# Nanobody mutations at the interface with UPF0473 protein BT9727_4118

Target, BT9727_4118 from Bacillus thuringiensis subsp. konkukian: MEENQITIVDEKGNEHLCEIIFTFDAEKFGKKSYVVFSPIGEVDEDGDQIYDAMAYEQNEEEGGTLLPIESEEEWEMVQEMFNTLADEQEAE

Starting nanobody: QVQLQESGGGLVQPGGSLRLSCAASGFTLRYYRSYWVRQAPEKGLEWVSTISSYFGFLYYKESVKGRFTVSRDNAKNTLYLQMNSLKPEDAAQYYCATGSLSKHPDKLGYRGQGTQVTVSS

This is the structural model for those sequences.
């Protein structure tokens, strides 16, 4: 039902439906998965879609837990992956 | 014309408190993940705390949980770090930084010039 969507509850308890844009796995910062997502129906002040990312710890038994991206190096890796996918989609 | 400007650093005794500010101009802080990093002479850049973009989730390095509080005032477009119970190992140059995922290179991320926190008796 919600294969490409996730509900994020903010610090005030408000629910926000988000689209999962992509996920990927990497081992450079531990055994982690990463999820890039965007709140549905929201744009920034320039009208651009808002994207954010979190790590997701892959555990065989329970699935994972969303984790912060803790370092600038980790964020840069995620940014590079996003840029790679955006370049491939730049046809329009 | 995008700018992040940190302030609020200074000299404090162990156990004391400081509040760091990071004023943003040229962009709306809420649409970016924002974070504090610090650099001490014997370490490289060390992540301290994050507030996520639109949703405002708060994350902390384990060693500062319960002592530091990150917050964002959207009306003032300013990020804060409240530091309580300061220890000598917290002494460092503190930087605020932002990032977003974007197809535009000019929205990739920004970092300020830093503010010094010194903890000594």
């Amino acid at each position: 039902m919600e294969e490409n969507q996730i509900t994020i509850v903010d610090e005030k308890g408000n629910e926000h439906l988000c689209e999962i844009i992509f996920t990927f796995d990497a081992e450079k910062f531990g055994k982690k998965s990463y999820v890039v997502f965007s709140p549905i129906g929201e744009v920034d002040e320039d009208g651009d879609q808002i994207y954010d990312a979190m790590a997701y710890e892959q555990n065989e038994e329970e699935g994972g837990t969303l984790l912060p991206i803790e370092s600038e190096e980790e964020w840069e890796m995620v940014q590079e992956m996003f840029n790679t996918l955006a370049d491939e989609q730049e046809a329009e | 014309q995008v700018q992040l400007q940190e302030s609020g650093g200074g000299l404090v005794q162990p156990g004391g408190s400081l509040r760091l500010s990071c004023a943003a101009s040229g962009f709306t802080l809420r649409y970016y993940r924002s974070y504090w990093v610090r650099q001490a002479p014997e370490k490289g850049l060390e992540w301290v705390s994050t507030i996520s973009s639109y949703f405002g989730f708060l994350y902390y390095k384990e060693s500062v949980k319960g002592r530091f509080t990150v917050s964002r005032d959207n009306a003032k477009n300013t990020l804060y770090l409240q530091m309580n119970s300061l220890k000598p190992e917290d002494a460092a140059q503190y930087y605020c930084a932002t990032g977003s995922l974007s197809k535009h290179p000019d929205k990739l991320g920004y970092r300020g010039q830093g503010t010094q926190v010194t903890v000594s008796s």

The site combined an acidic target loop (Glu42 to Asp48), strands bearing Ile8, Phe37 and Asp52, and a helical face bearing Trp75, Gln79 and Phe82. The binder's CDR1 and Lys107 met the acidic loop, its CDR2 aromatics lay against the strands, and its CDR3 residue Leu101 rested on the helix.

All structures and binding changes described here were predicted by computation, not observed experimentally. Numbering is sequential along each chain, rather than by an antibody scheme. Each candidate was built on, and compared with, the best design so far, called the template.

## CDR2 at the target's strands

The first candidate carried Phe57Tyr, at a ring that had rested against target Ile8, Val9 and Asp10. The sequence containing it was predicted to bind more loosely, and the starting design remained the template. No reliable binding arrangement emerged, so contacts could not explain the cost of the added hydroxyl.

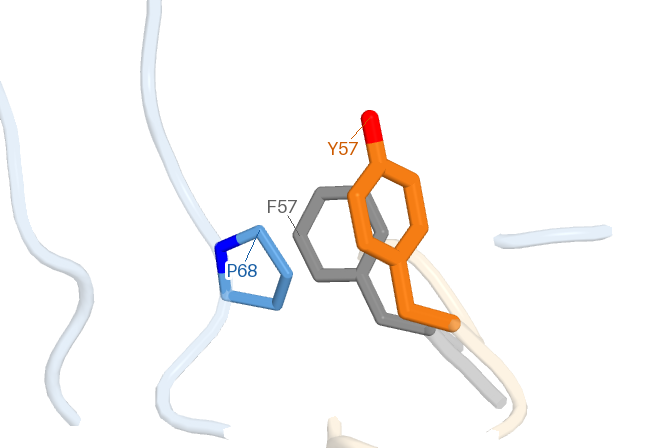
Phe57Tyr near target Pro68, with the old binder overlaid on the new pose, the old side chain gray, the new one orange and target residues blue. Each close-up shows one of several predicted models, with close polar atoms joined by dashes; the text follows the consensus of the predictions, so the two can differ.

## The target's helix and the surrounding CDRs

Gly99Ser added a side chain in CDR3, where glycine had only grazed target Trp75. Tighter binding was computed, and the candidate became the template. Ser99 lay against target Trp75 and hydrogen-bonded to both it and Gln79, while binder His104 gained a hydrogen bond to target Asp48. The small hydroxyl side chain probably filled unused space within reach of the helix's polar groups.

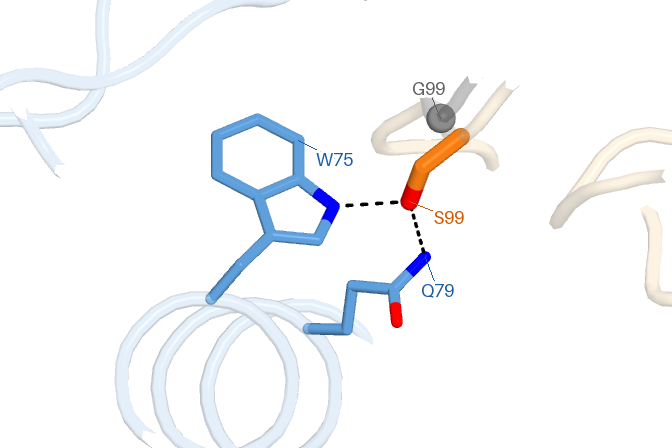
Gly99Ser with target Trp75 and Gln79.

Tyr32Glu+Phe57Tyr+Leu108Arg altered all three CDRs. Binder Tyr32 had lacked a stable contact, Phe57 had touched target Ile8 and Val9, and Leu108 had brushed target Gln79 and Asn83. Predicted binding rose slightly, and all three mutations were carried forward.

Glu32 also lacked a stable contact, and Tyr57 now leaned on target Pro68. Arg108 hydrogen-bonded to target Asn83 and, through its backbone, to target Gln79. Arginine plausibly suited this polar stretch better than leucine, but no single mutation could be credited, and Phe57Tyr had been unfavorable alone.

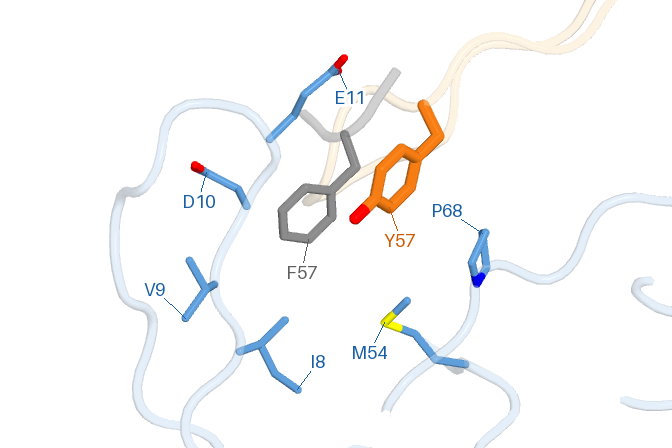
Phe57Tyr with target Ile8, Val9, Asp10, Glu11, Met54 and Pro68.

## CDR1 at the acidic loop

Thr28Ser removed a methyl group from a residue whose backbone and side chain both hydrogen-bonded to target Glu45. The variant was expected to roughly equal the template in binding and was not kept. Ser28 retained only the backbone bond, suggesting that the side-chain bond contributed little.

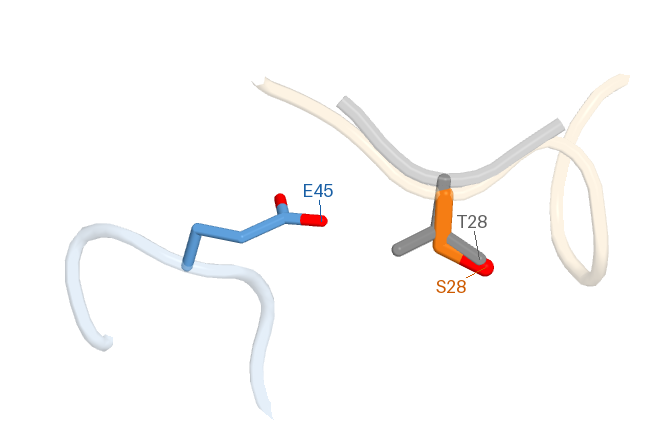
Thr28Ser with target Glu45.

Thr28Arg replaced the same threonine, bonded to target Glu45, with a long, positively charged residue. This sequence was modelled to bind about as tightly as the template, which stayed in place. Arg28 lay against Glu45 without either hydrogen bond. Any charge attraction may merely have offset their loss.

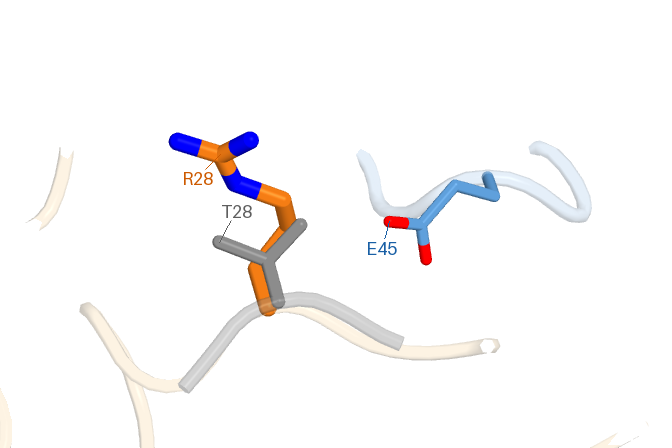
Thr28Arg with target Glu45.

## The middle of CDR3

Lys103Met removed a charged side chain that had hydrogen-bonded to target Tyr51 and rested on Tyr51 and Phe82. Computed binding was essentially unaltered, and lysine was retained. Met103 lost the hydrogen bond, kept both aromatic neighbors and reached target Ala86 and Gln89, apparently an even trade of polar for nonpolar contact.

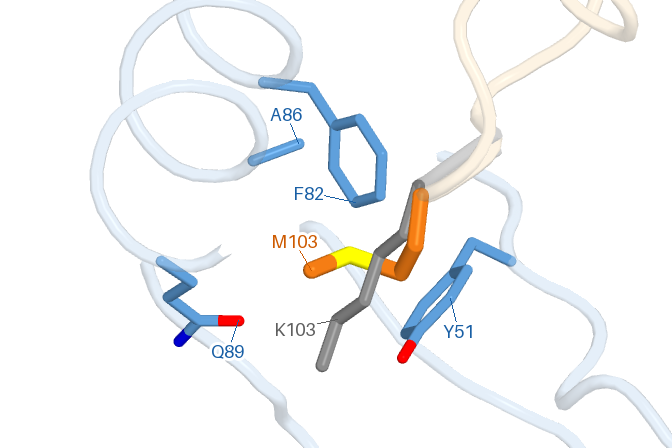
Lys103Met with target Tyr51, Phe82, Ala86 and Gln89.

Ser102Trp placed a bulky ring where serine had lightly touched target Phe82 and Asn83. Predicted binding dropped, and the candidate was set aside. Trp102 lay against target Asp48 instead, and the binder shifted, losing hydrogen bonds from its Thr28 backbone to target Glu45 and from its Tyr31 to target Glu42. The indole probably could not fit beside the helix without disturbing the wider interface.

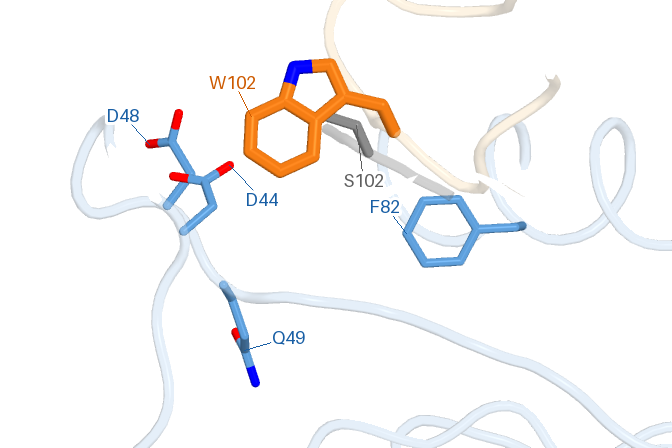
Ser102Trp with target Asp44, Asp48, Gln49 and Phe82.

Lys103Phe put an aromatic ring in place of the lysine that contacted target Tyr51 and Phe82. The variant was expected to match the template's binding and was not adopted. Phe103 touched both rings and target Ala86 but formed no hydrogen bond. As with methionine, greater hydrophobicity appeared to offer no net benefit.

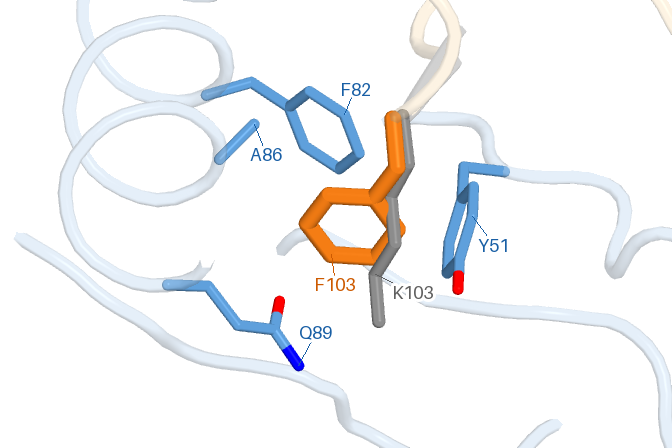
Lys103Phe with target Tyr51, Phe82, Ala86 and Gln89.

## Contacts at target Glu45 and Gln79

Phe27Tyr added a hydroxyl to a CDR1 ring in marginal contact with target Glu45. The sequence was predicted to bind with much the same tightness, leaving the template unchanged. Tyr27 hydrogen-bonded to Glu45 through its backbone, so the hydroxyl itself seemed to find no target partner.

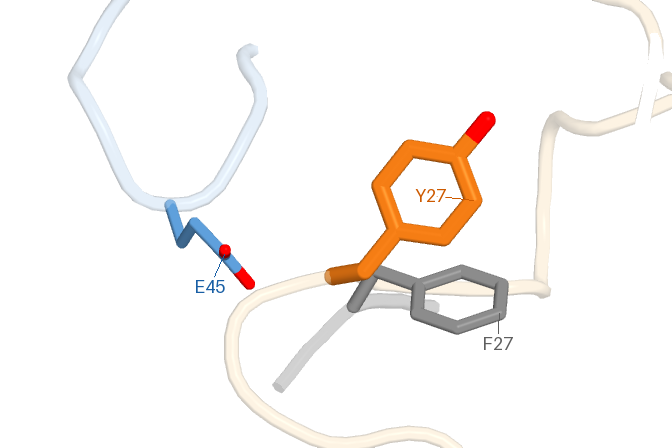
Phe27Tyr with target Glu45.

Arg108Asn shortened and neutralized the CDR3 residue that bonded to target Gln79 and Asn83. Computation gave about the same binding, and arginine stayed. Asn108 kept the backbone bond to Gln79 but lost contact with Asn83, suggesting that arginine's reach and charge were dispensable.

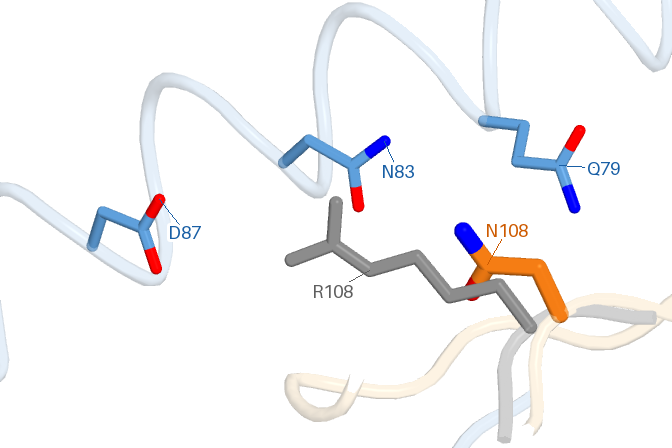
Arg108Asn with target Gln79, Asn83 and Asp87.

## CDR2 beside target Asp52

Ser53Gly removed a side chain that hydrogen-bonded to target Asp52. Predicted binding rose, and this candidate became the template. Gly53 only skimmed Asp52, while neighboring binder Tyr54 left target Phe37 and gained hydrogen bonds to target His16 and Glu42. Glycine may have given the loop room or flexibility to settle better. However, those Tyr54 bonds had also appeared in candidates with no predicted gain, so they did not explain the result alone.

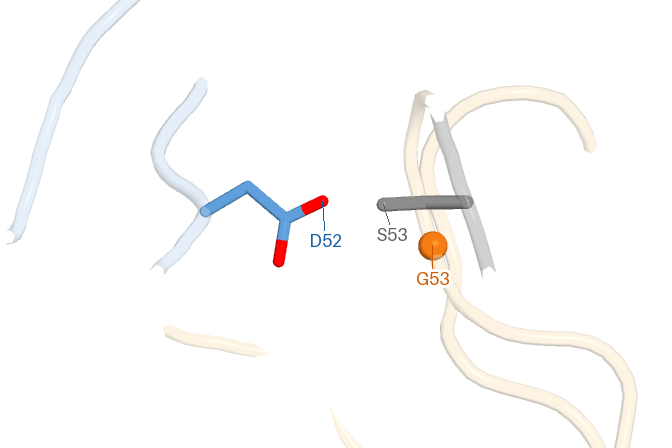
Ser53Gly with target Asp52.

## CDR3 and CDR1 at the acidic loop

Lys107His replaced a lysine that formed salt bridges with target Asp44, Asp46 and Asp48. The variant was expected to bind about as well as the template and was not carried forward. His107 made no lasting target contact. Binder Arg30 gained a salt bridge to target Glu45 as binder Thr28 lost its bonds there, so a new charge pair may have compensated.

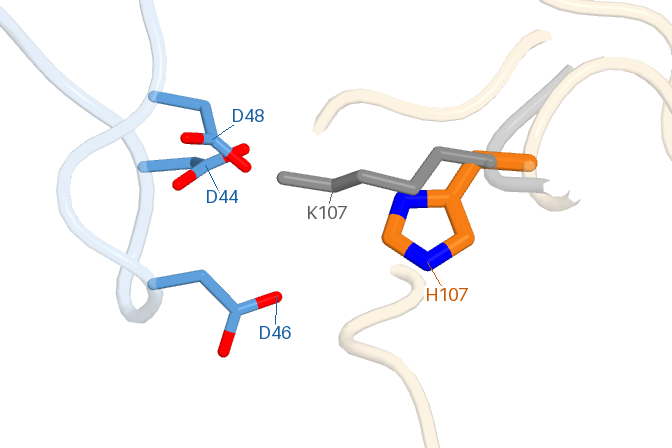
Lys107His with target Asp44, Asp46 and Asp48.

Lys107Asn exchanged the same salt-bridging lysine for a short, neutral amide. Modelled binding was essentially unchanged, and lysine remained. Asn107 also disengaged from the aspartates, and binder Arg30 again paired with target Glu45. The acidic loop seemed able to accept a positive partner in more than one place.

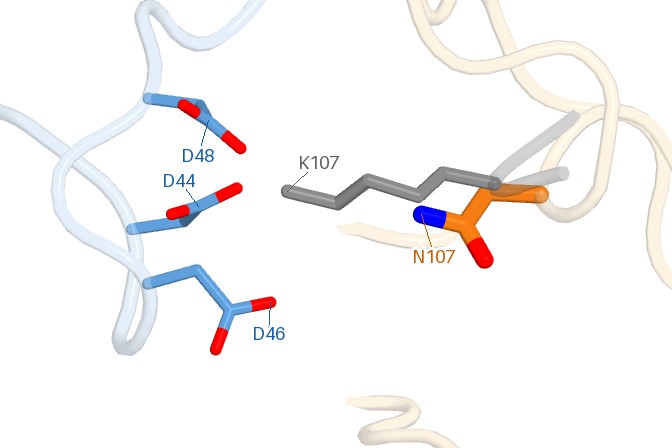
Lys107Asn with target Asp44, Asp46 and Asp48.

Thr28Ser was then made on the template containing Gly53, where threonine still held target Glu45 by backbone and side-chain hydrogen bonds. Slightly tighter binding was computed, and the mutation was kept. Ser28 lost the backbone bond but kept the side-chain bond and rested against Glu45. Because this mutation had earlier been neutral, its small benefit may have depended on Gly53, although the contacts did not show how.

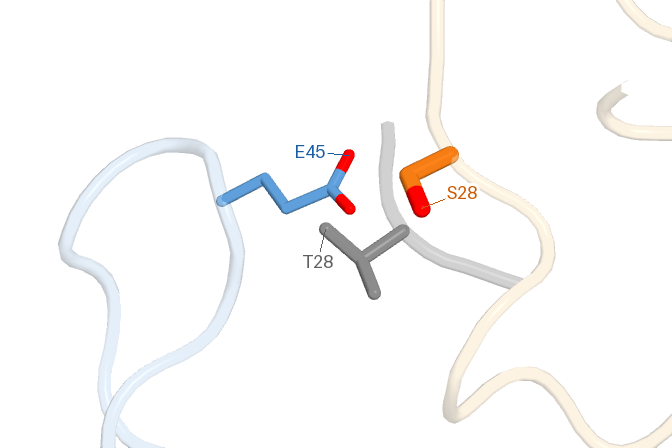
Thr28Ser in the Gly53 background, with target Glu45.

## The whole interface

The best design carried Thr28Ser+Tyr32Glu+Ser53Gly+Phe57Tyr+Gly99Ser+Leu108Arg. It was predicted to bind far better than the starting nanobody, with moderate confidence in the modelled interface.

Final sequence: QVQLQESGGGLVQPGGSLRLSCAASGFSLRYERSYWVRQAPEKGLEWVSTISGYFGYLYYKESVKGRFTVSRDNAKNTLYLQMNSLKPEDAAQYYCATSSLSKHPDKRGYRGQGTQVTVSS

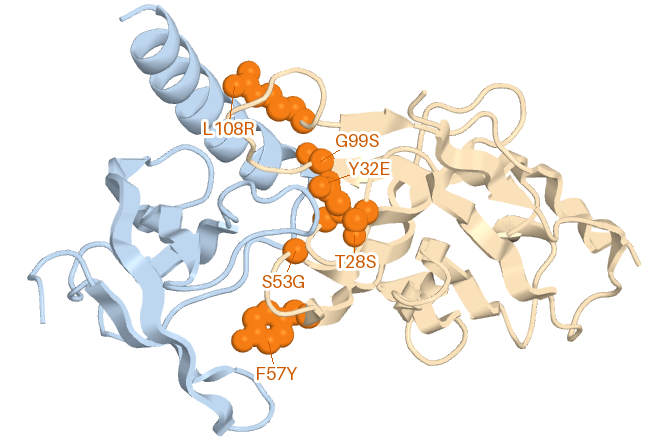
The final complex, with the target pale blue, the binder pale orange and side chains that differ from the start as orange spheres.

The predictions favored a binder spanning the target's helix, strands and acidic loop. Hydrophobic Leu101 and aromatic Tyr31, Tyr54 and Phe55 supplied much of the binder's packing, although none was mutated. The clearest gains came from small binder residues: a hydrogen-bonding serine at 99 against the helix, and glycine at 53 beside target Asp52. Serine at binder position 28 was slightly preferred in one background only.

Binder position 103 tolerated long or aromatic side chains, 108 accepted arginine or asparagine, and the charge at 107 was replaceable, with Arg30 engaging the acidic loop instead. The predictions argued against tryptophan's bulk at 102 and against tyrosine at 57 as a lone change to the starting design.